Engineer: Which surface does this nanobody cover on UPF0235 protein EF812_04715, from Methanosarcinales?

Target: MSLSNALHTIHDGVCIDVDVNAGAKFFQIQGYNQWRKRIEVRVSSVPQKGLANKELMVEFSTLFNVPLQKISICSGSTASKKSIKIHNISIDKVLRIVEDILHDG

Starting binder: EVQLVESGGGVVQPGRSLRLSCAASGFGFRLRPMHWVRQAPGKGLEWIGNIRITGIANYNPSLKSLVTISRDDSTNTLYLQMNSLRAEDTAIYYCARARPFSEELSYWGKGTLVTVSS

Predicted structure:
Amino acid sequence: MSLSNALHTIHDGVCIDVDVNAGAKFFQIQGYNQWRKRIEVRVSSVPQKGLANKELMVEFSTLFNVPLQKISICSGSTASKKSIKIHNISIDKVLRIVEDILHDG
Amino acid sequence: EVQLVESGGGVVQPGRSLRLSCAASGFGFRLRPMHWVRQAPGKGLEWIGNIRITGIANYNPSLKSLVTISRDDSTNTLYLQMNSLRAEDTAIYYCARARPFSEELSYWGKGTLVTVSS
Repeated sequence: MSLSNALHTIHDGVCIDVDVNAGAKFFQIQGYNQWRKRIEVRVSSVPQKGLANKELMVEFSTLFNVPLQKISICSGSTASKKSIKIHNISIDKVLRIVEDILHDG
Repeated sequence: EVQLVESGGGVVQPGRSLRLSCAASGFGFRLRPMHWVRQAPGKGLEWIGNIRITGIANYNPSLKSLVTISRDDSTNTLYLQMNSLRAEDTAIYYCARARPFSEELSYWGKGTLVTVSS
């Protein structure tokens, strides 16, 4: 499964490689880029420092049902290509949720 | 299969309030932003607003003071609260959802008719 190449196991959680585009109508996990091995995400924040990161962490907190304190941006805080650590979650659960989001019907 | 079923429409007097429901099935409702759209007789589609998975709603600025969108993820139900209804709010009200690869709304309910009339 090529989607799993964007996911990396850490101690008690998962590191997720994403590519973030700002200025969308609404937050959306939009797809998987197999060449870049990144999950494509759109955020509704304007492309200003920190706003996209805040939206991303809040939306991931709800999506994966993990407290915001367990989510951090571990690389790319000022870039579109980011890595996000989420603690207290299994890689299988992250994969299932993202696959459910990306299945259309 | 994805199903969206609106309910709660009917005839209501001007100045009154009405709450519409949308029952969702066949997909991970809690994982999706949801939208309300309406179509008045003889007019095009008018986006009312959406609600994120976080529960934060965004509204058409022209309708912001008149409507409240909420969701109940435990019952897979989307709600539209409308207040101070006017004759121009007469429309078919639809709930809708986008596909993963598009911002366009691709899944629609059949709609529920609201008629504001004295």

Analyst: It covers target helices around Leu63 and Ile101, neighboring strands and loops bearing Phe26 and Arg42, and the tail at Asp104. Numbering is sequential along each chain, not an antibody scheme. Every structure and every shift in binding here is computed, not measured.

Engineer: Binder Phe101, in CDR3, rests against target Gln30 and Gly31. Is predicted binding up, down or flat after F101Y?

Analyst: Up, making this the running best. Tyr101 hydrogen-bonds to the target backbone at Gln30 and Tyr32, so the added hydroxyl may help anchor the loop.

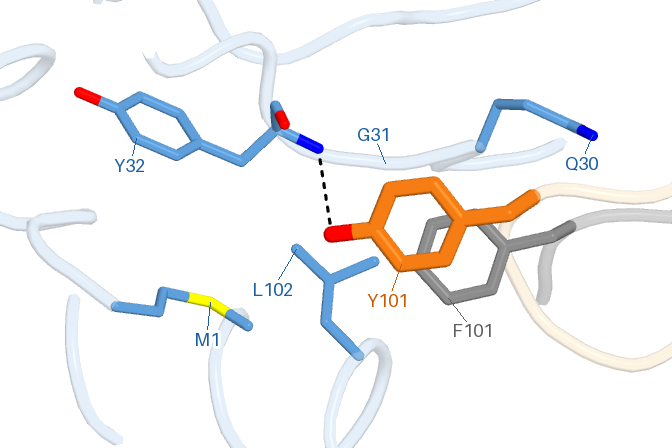
F101Y near target Gln30, Gly31 and Tyr32, with the old side chain gray, the new one orange and target residues blue. In every panel, a dashed line is a polar contact in that particular model; the text follows the consensus of the predictions, so the two can differ.

Engineer: Binder Arg52 bonds with target Ser44, Glu55 and Glu59, Asn58 has no steady partner, and Ala98 meets target Phe26. Which way does binding move with R52Q, N58I and A98S?

Analyst: Downward, as modelled, so all are dropped. Gln52 lies against target Phe26, while Ile58 and Ser98 only graze the surface. Losing the salt bridges to the glutamates may hurt, but no swap is isolated.

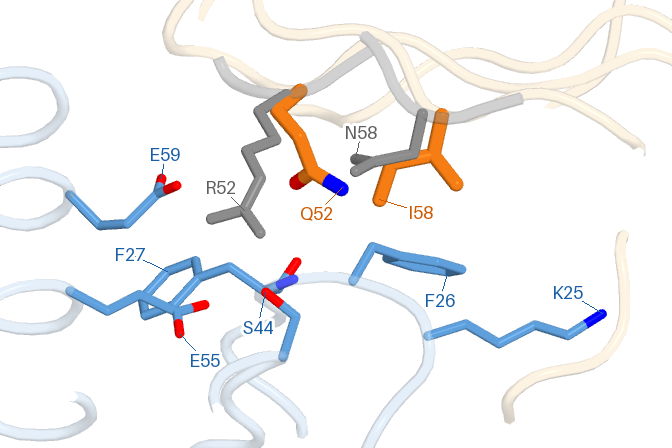
R52Q and N58I with target Phe26, Ser44, Glu55 and Glu59.

Engineer: Binder Leu31 touches target Asp100 and Ile101, Pro33 touches target Phe26, and Glu103 pairs with target Arg42. Are L31K, P33W and E103F predicted to strengthen or weaken binding?

Analyst: To weaken it greatly, so the running best stands. The binder cannot be placed reliably. Charge in a greasy patch, crowding or the missing salt bridge could each contribute.

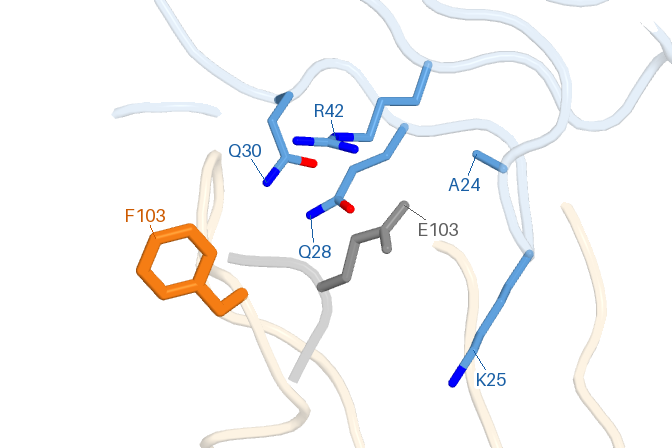
E103F laid onto the earlier design's pose, near target Lys25 and Arg42.

Engineer: Binder Gly28, in CDR1, just brushes target Asp100. Is G28T worth synthesizing for tighter binding?

Analyst: Likely so: predicted binding improves, and the swap stays. Thr28 hydrogen-bonds to that aspartate, probably through the hydroxyl that glycine lacks.

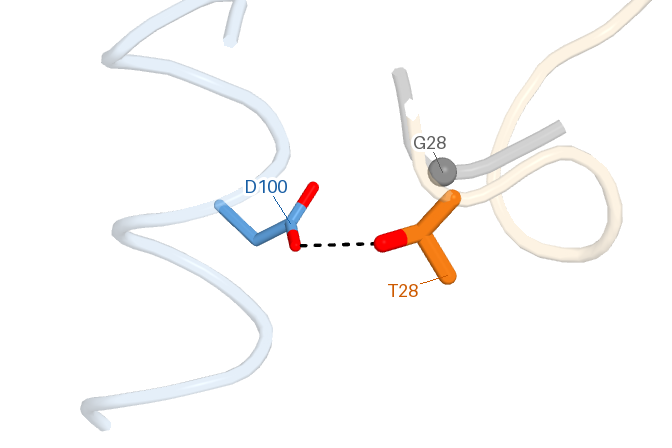
G28T beside target Asp100.

Engineer: Binder Arg99, in CDR3, forms a salt bridge with target Asp104. Up, down or flat after R99N?

Analyst: Down, by prediction, so arginine remains. The Asn99 backbone bonds to target Gln28, which apparently cannot repay losing the salt bridge and binder Tyr101's hydrogen bonds.

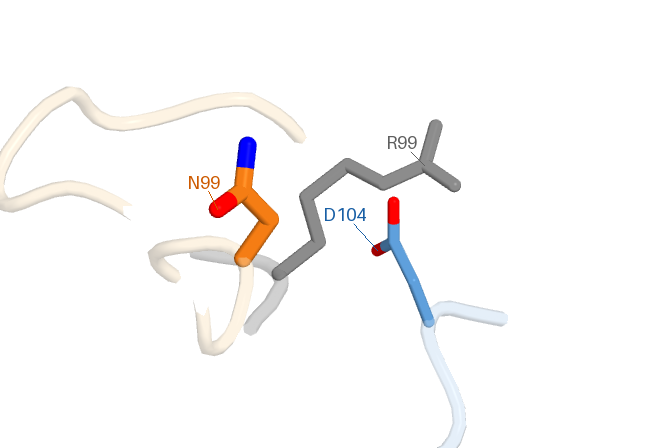
R99N beside target Asp104.

Engineer: Binder Arg32 engages target Asp100 and Ile101, Ser102 skims target Gln28 and Gln30, and Glu103 pairs with target Arg42. Where does binding go with R32E, S102G and E103D?

Analyst: Steeply downward in the prediction, and none is kept. No trustworthy complex emerges. Glu32 might repel target Asp100, glycine might loosen the loop, and the shorter Asp103 might miss its partner.

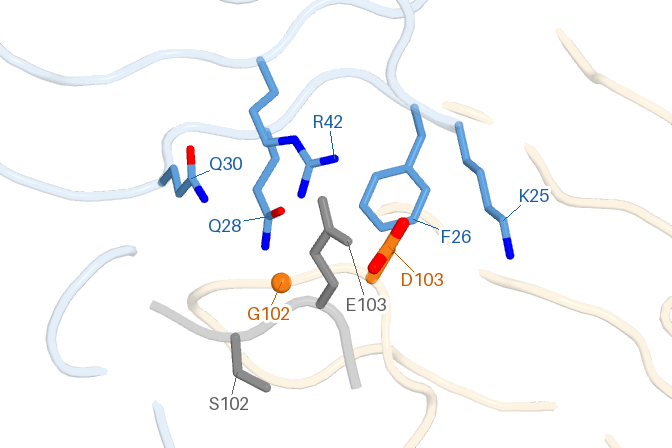
E103D and S102G with target Gln28, Gln30 and Arg42.

Engineer: Binder Arg52, in CDR2, hydrogen-bonds to target Ser44 and bridges to Glu55 and Glu59. Should R52Y strengthen or weaken binding?

Analyst: It is predicted to weaken it sharply, so Arg52 stays. The binder's placement becomes uncertain. A rigid, neutral ring probably suits this acidic patch less than a flexible, positive side chain.

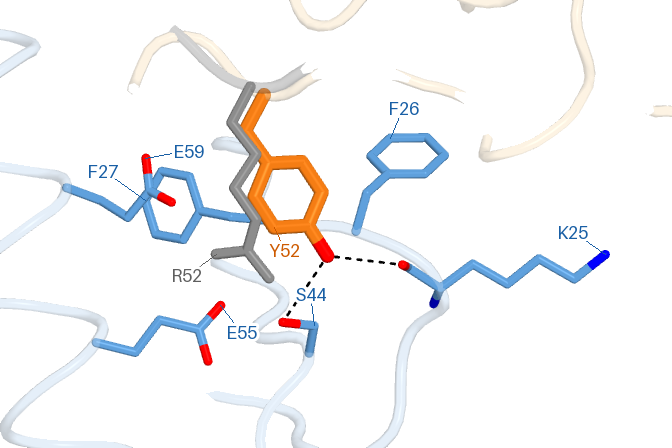
R52Y with target Ser44, Glu55 and Glu59.

Engineer: Binder Tyr101 lies along target Gln30, Gly31 and Tyr32. Is Y101R worth making?

Analyst: No, it is expected to bind worse and is set aside. Arg101 finds a salt bridge with target Glu40, seemingly a poor trade for tyrosine's hold on the target backbone.

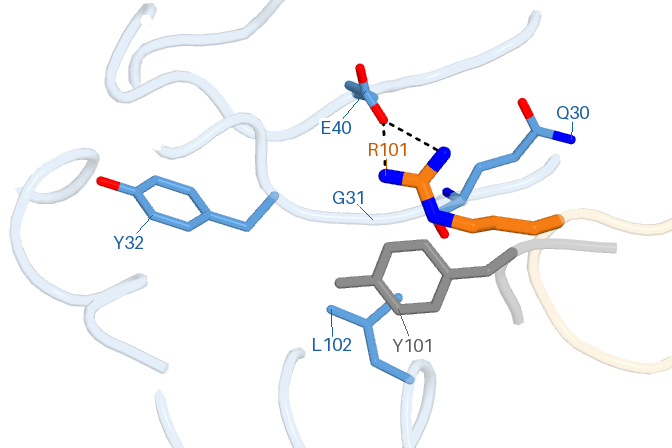
Y101R with target Gln30, Tyr32 and Glu40.

Engineer: Binder Leu31 touches target Ile97, Asp100 and Ile101, Arg32 shares the latter two, and Pro100 touches target Leu102 and Asp104. Up, down or flat after L31F, R32F and P100S?

Analyst: Up, as computed, and all three join the running best. Phe31 also reaches target Leu63, Phe32 lies on target Asp104 and Gly105, and Ser100 hydrogen-bonds to target Ile101 and Asp104. Binder Tyr101 loses its hydrogen bonds. Fuller packing and the new bonds may both help, though this design cannot separate them.

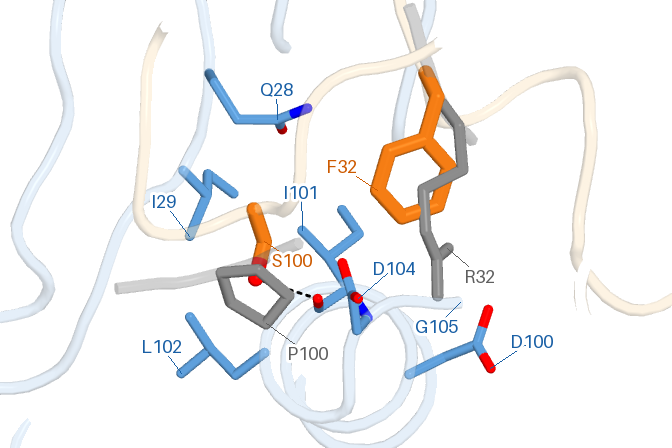
P100S and R32F with target Ile101, Asp104 and Gly105.

Engineer: Binder Phe31 sits among target Leu63, Ile97, Asp100 and Ile101. Which direction does binding take with F31L?

Analyst: Far downward, as modelled, so Phe31 is retained. Leucine keeps the other partners but misses target Leu63. This lone swap suggests that the larger ring matters for spanning the patch between the helices.

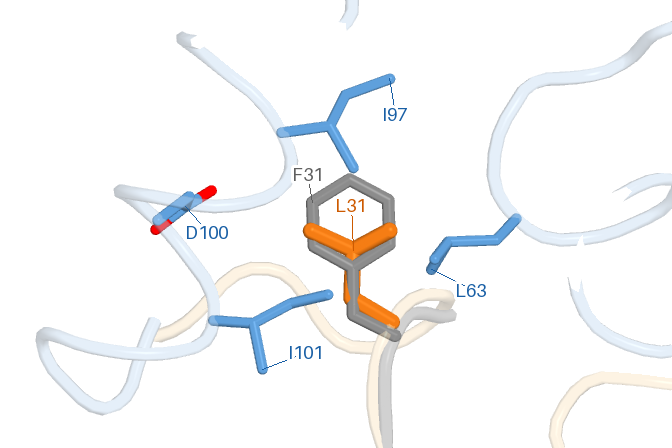
F31L with target Leu63, Ile97, Asp100 and Ile101.

Engineer: Binder Ile53, in CDR2, nestles against target Thr62 and Leu63. Does I53Y strengthen or weaken predicted binding?

Analyst: It weakens it severely and is discarded. There is no dependable arrangement to inspect, but tyrosine may be too bulky this close to the helix.

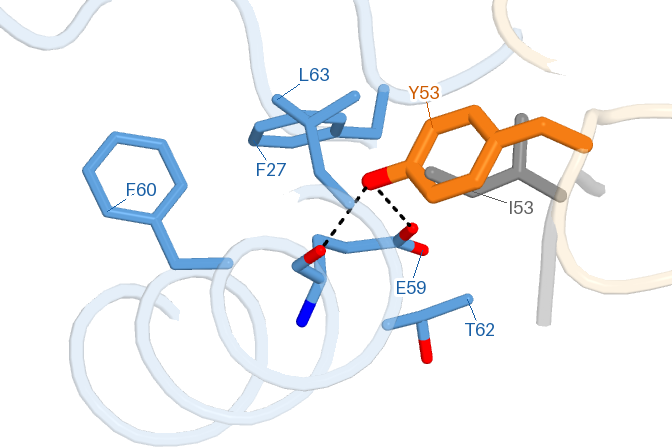
I53Y with target Glu59, Thr62 and Leu63.

Engineer: Binder Phe31 spans its helical patch, Arg52 now bonds only to target Ser44, and Tyr101 grazes target Gln30. Is a design with F31Y, R52L and Y101K worth synthesizing?

Analyst: No, predicted binding falls, and the running best holds. Tyr31 keeps the same neighbors, while Leu52 and Lys101 make only glancing contact. The lost hydrogen bond or a hydroxyl in a greasy site could be responsible.

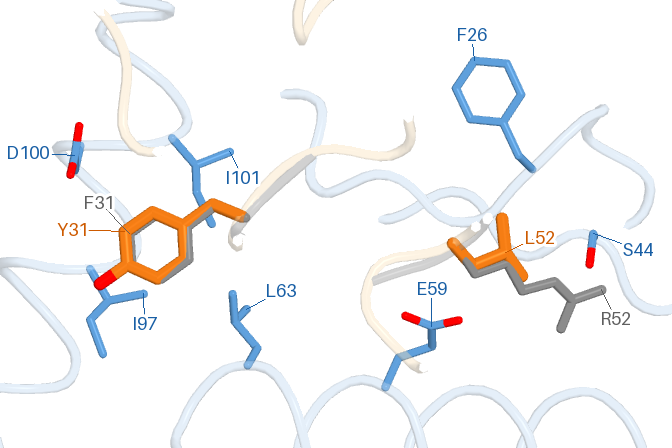
F31Y and R52L with target Ser44, Leu63 and Ile101.

Engineer: What about Y101K alone, replacing the tyrosine that grazes target Gln30: up, down or flat?

Analyst: Up, by prediction, and it carries forward. Lys101 merely skims target Gln30 and Arg42, so its contacts don't explain the gain. Elsewhere, binder Phe31 gains a backbone bond to target Gln28, and binder Phe32 leaves the target's tail. Unlike the earlier arginine, lysine replaces a tyrosine that has already lost its hydrogen bonds, which may make the exchange cheaper.

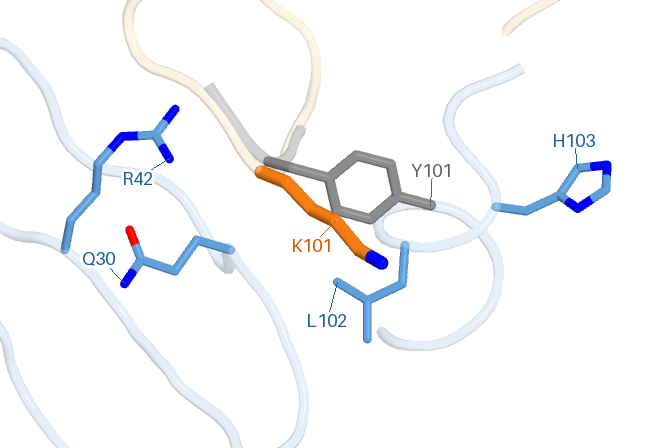
Y101K with target Gln30 and Arg42.

Engineer: Binder Phe32 now leans on target Ile101. Which way does binding move with F32I?

Analyst: Sharply downward in the prediction, so Phe32 stays. Ile32 finds no lasting partner, and binder Phe31, Arg97 and Ser100 lose contacts too. The ring's reach may support the surrounding interface.

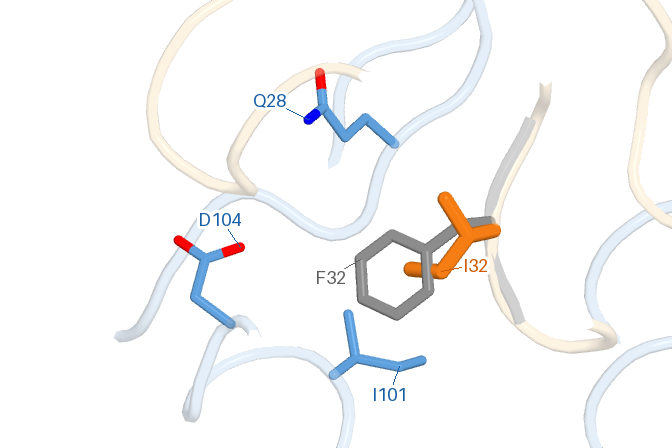
F32I with target Gln28, Ile101 and Asp104.

Engineer: Binder Ala98, in CDR3, abuts target Phe26. Is A98V predicted to strengthen or weaken binding?

Analyst: To weaken it, so alanine remains. Val98 still meets that ring, but binder Pro33 no longer does, suggesting that extra bulk disturbs a close fit.

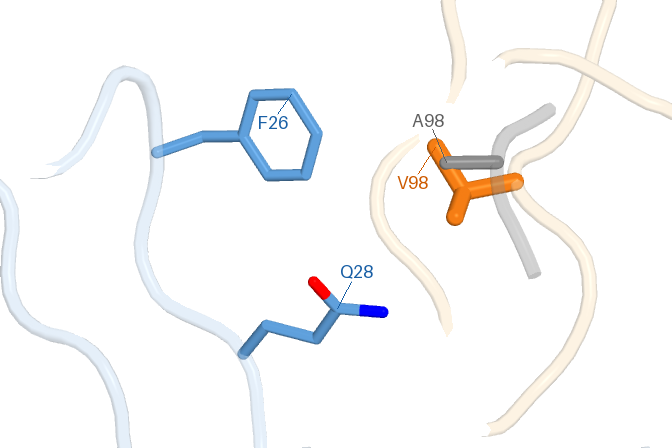
A98V with target Phe26 and Gln28.

Engineer: Binder Lys101 lightly brushes target Gln30 and Arg42. Is K101H worth making for tighter binding?

Analyst: No, it is expected to bind worse, and lysine stays. His101 bonds to the backbone of target Gln30, while binder Phe31 loses its bond to target Gln28. That trade may be unfavorable.

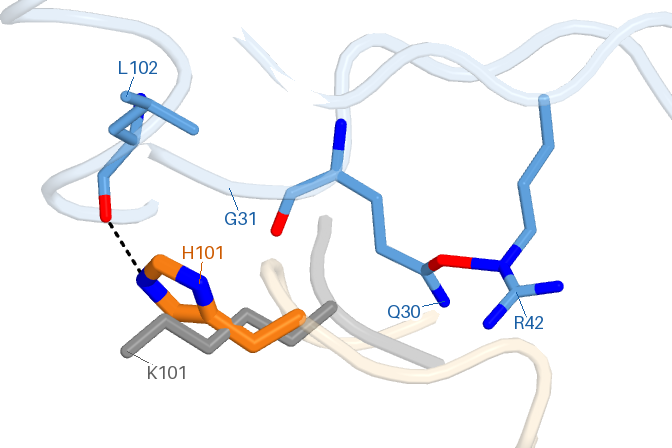
K101H with target Gln30, Gly31 and Arg42.

Engineer: Which design ranks highest overall?

Analyst: The one carrying G28T, L31F, R32F, P100S and F101K relative to the start. It is predicted to bind far better, with a confidently modelled interface.

Its sequence: EVQLVESGGGVVQPGRSLRLSCAASGFTFRFFPMHWVRQAPGKGLEWIGNIRITGIANYNPSLKSLVTISRDDSTNTLYLQMNSLRAEDTAIYYCARARSKSEELSYWGKGTLVTVSS

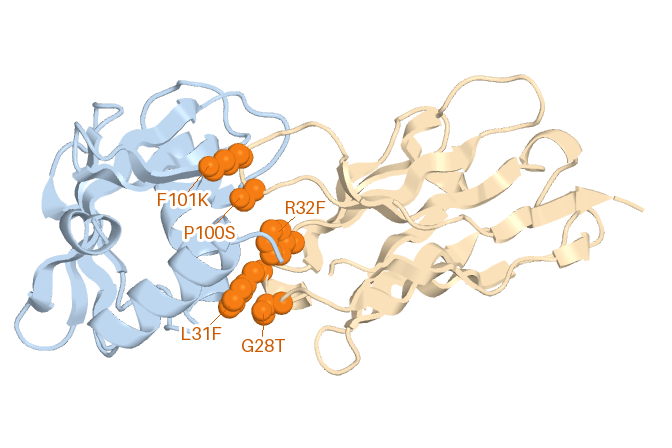
The whole final complex, target pale blue and binder pale orange, with side chains that differ from the start as orange spheres.

Engineer: What does this target want from a binder?

Analyst: The predictions favor aromatic rings in CDR1, with binder Phe31 across target Leu63, Ile97 and Ile101, and Phe32 alongside. They favor polar partners for the target's aspartates: binder Thr28 for Asp100 and a positive Arg99 for Asp104. Binder Arg52 suits the acidic area near target Ser44, Ile53 fits against the helix, and a small Ala98 suits target Phe26. Binder Ser100 and Glu103 make polar contacts but change only in groups, so their own contributions are uncertain. Lysine is preferred at binder position 101 in the final setting, for unclear reasons.

The predictions argue against trading either CDR1 ring for a smaller aliphatic side chain, removing binder Arg52 or Arg99, and adding bulk at binder positions 53 or 98.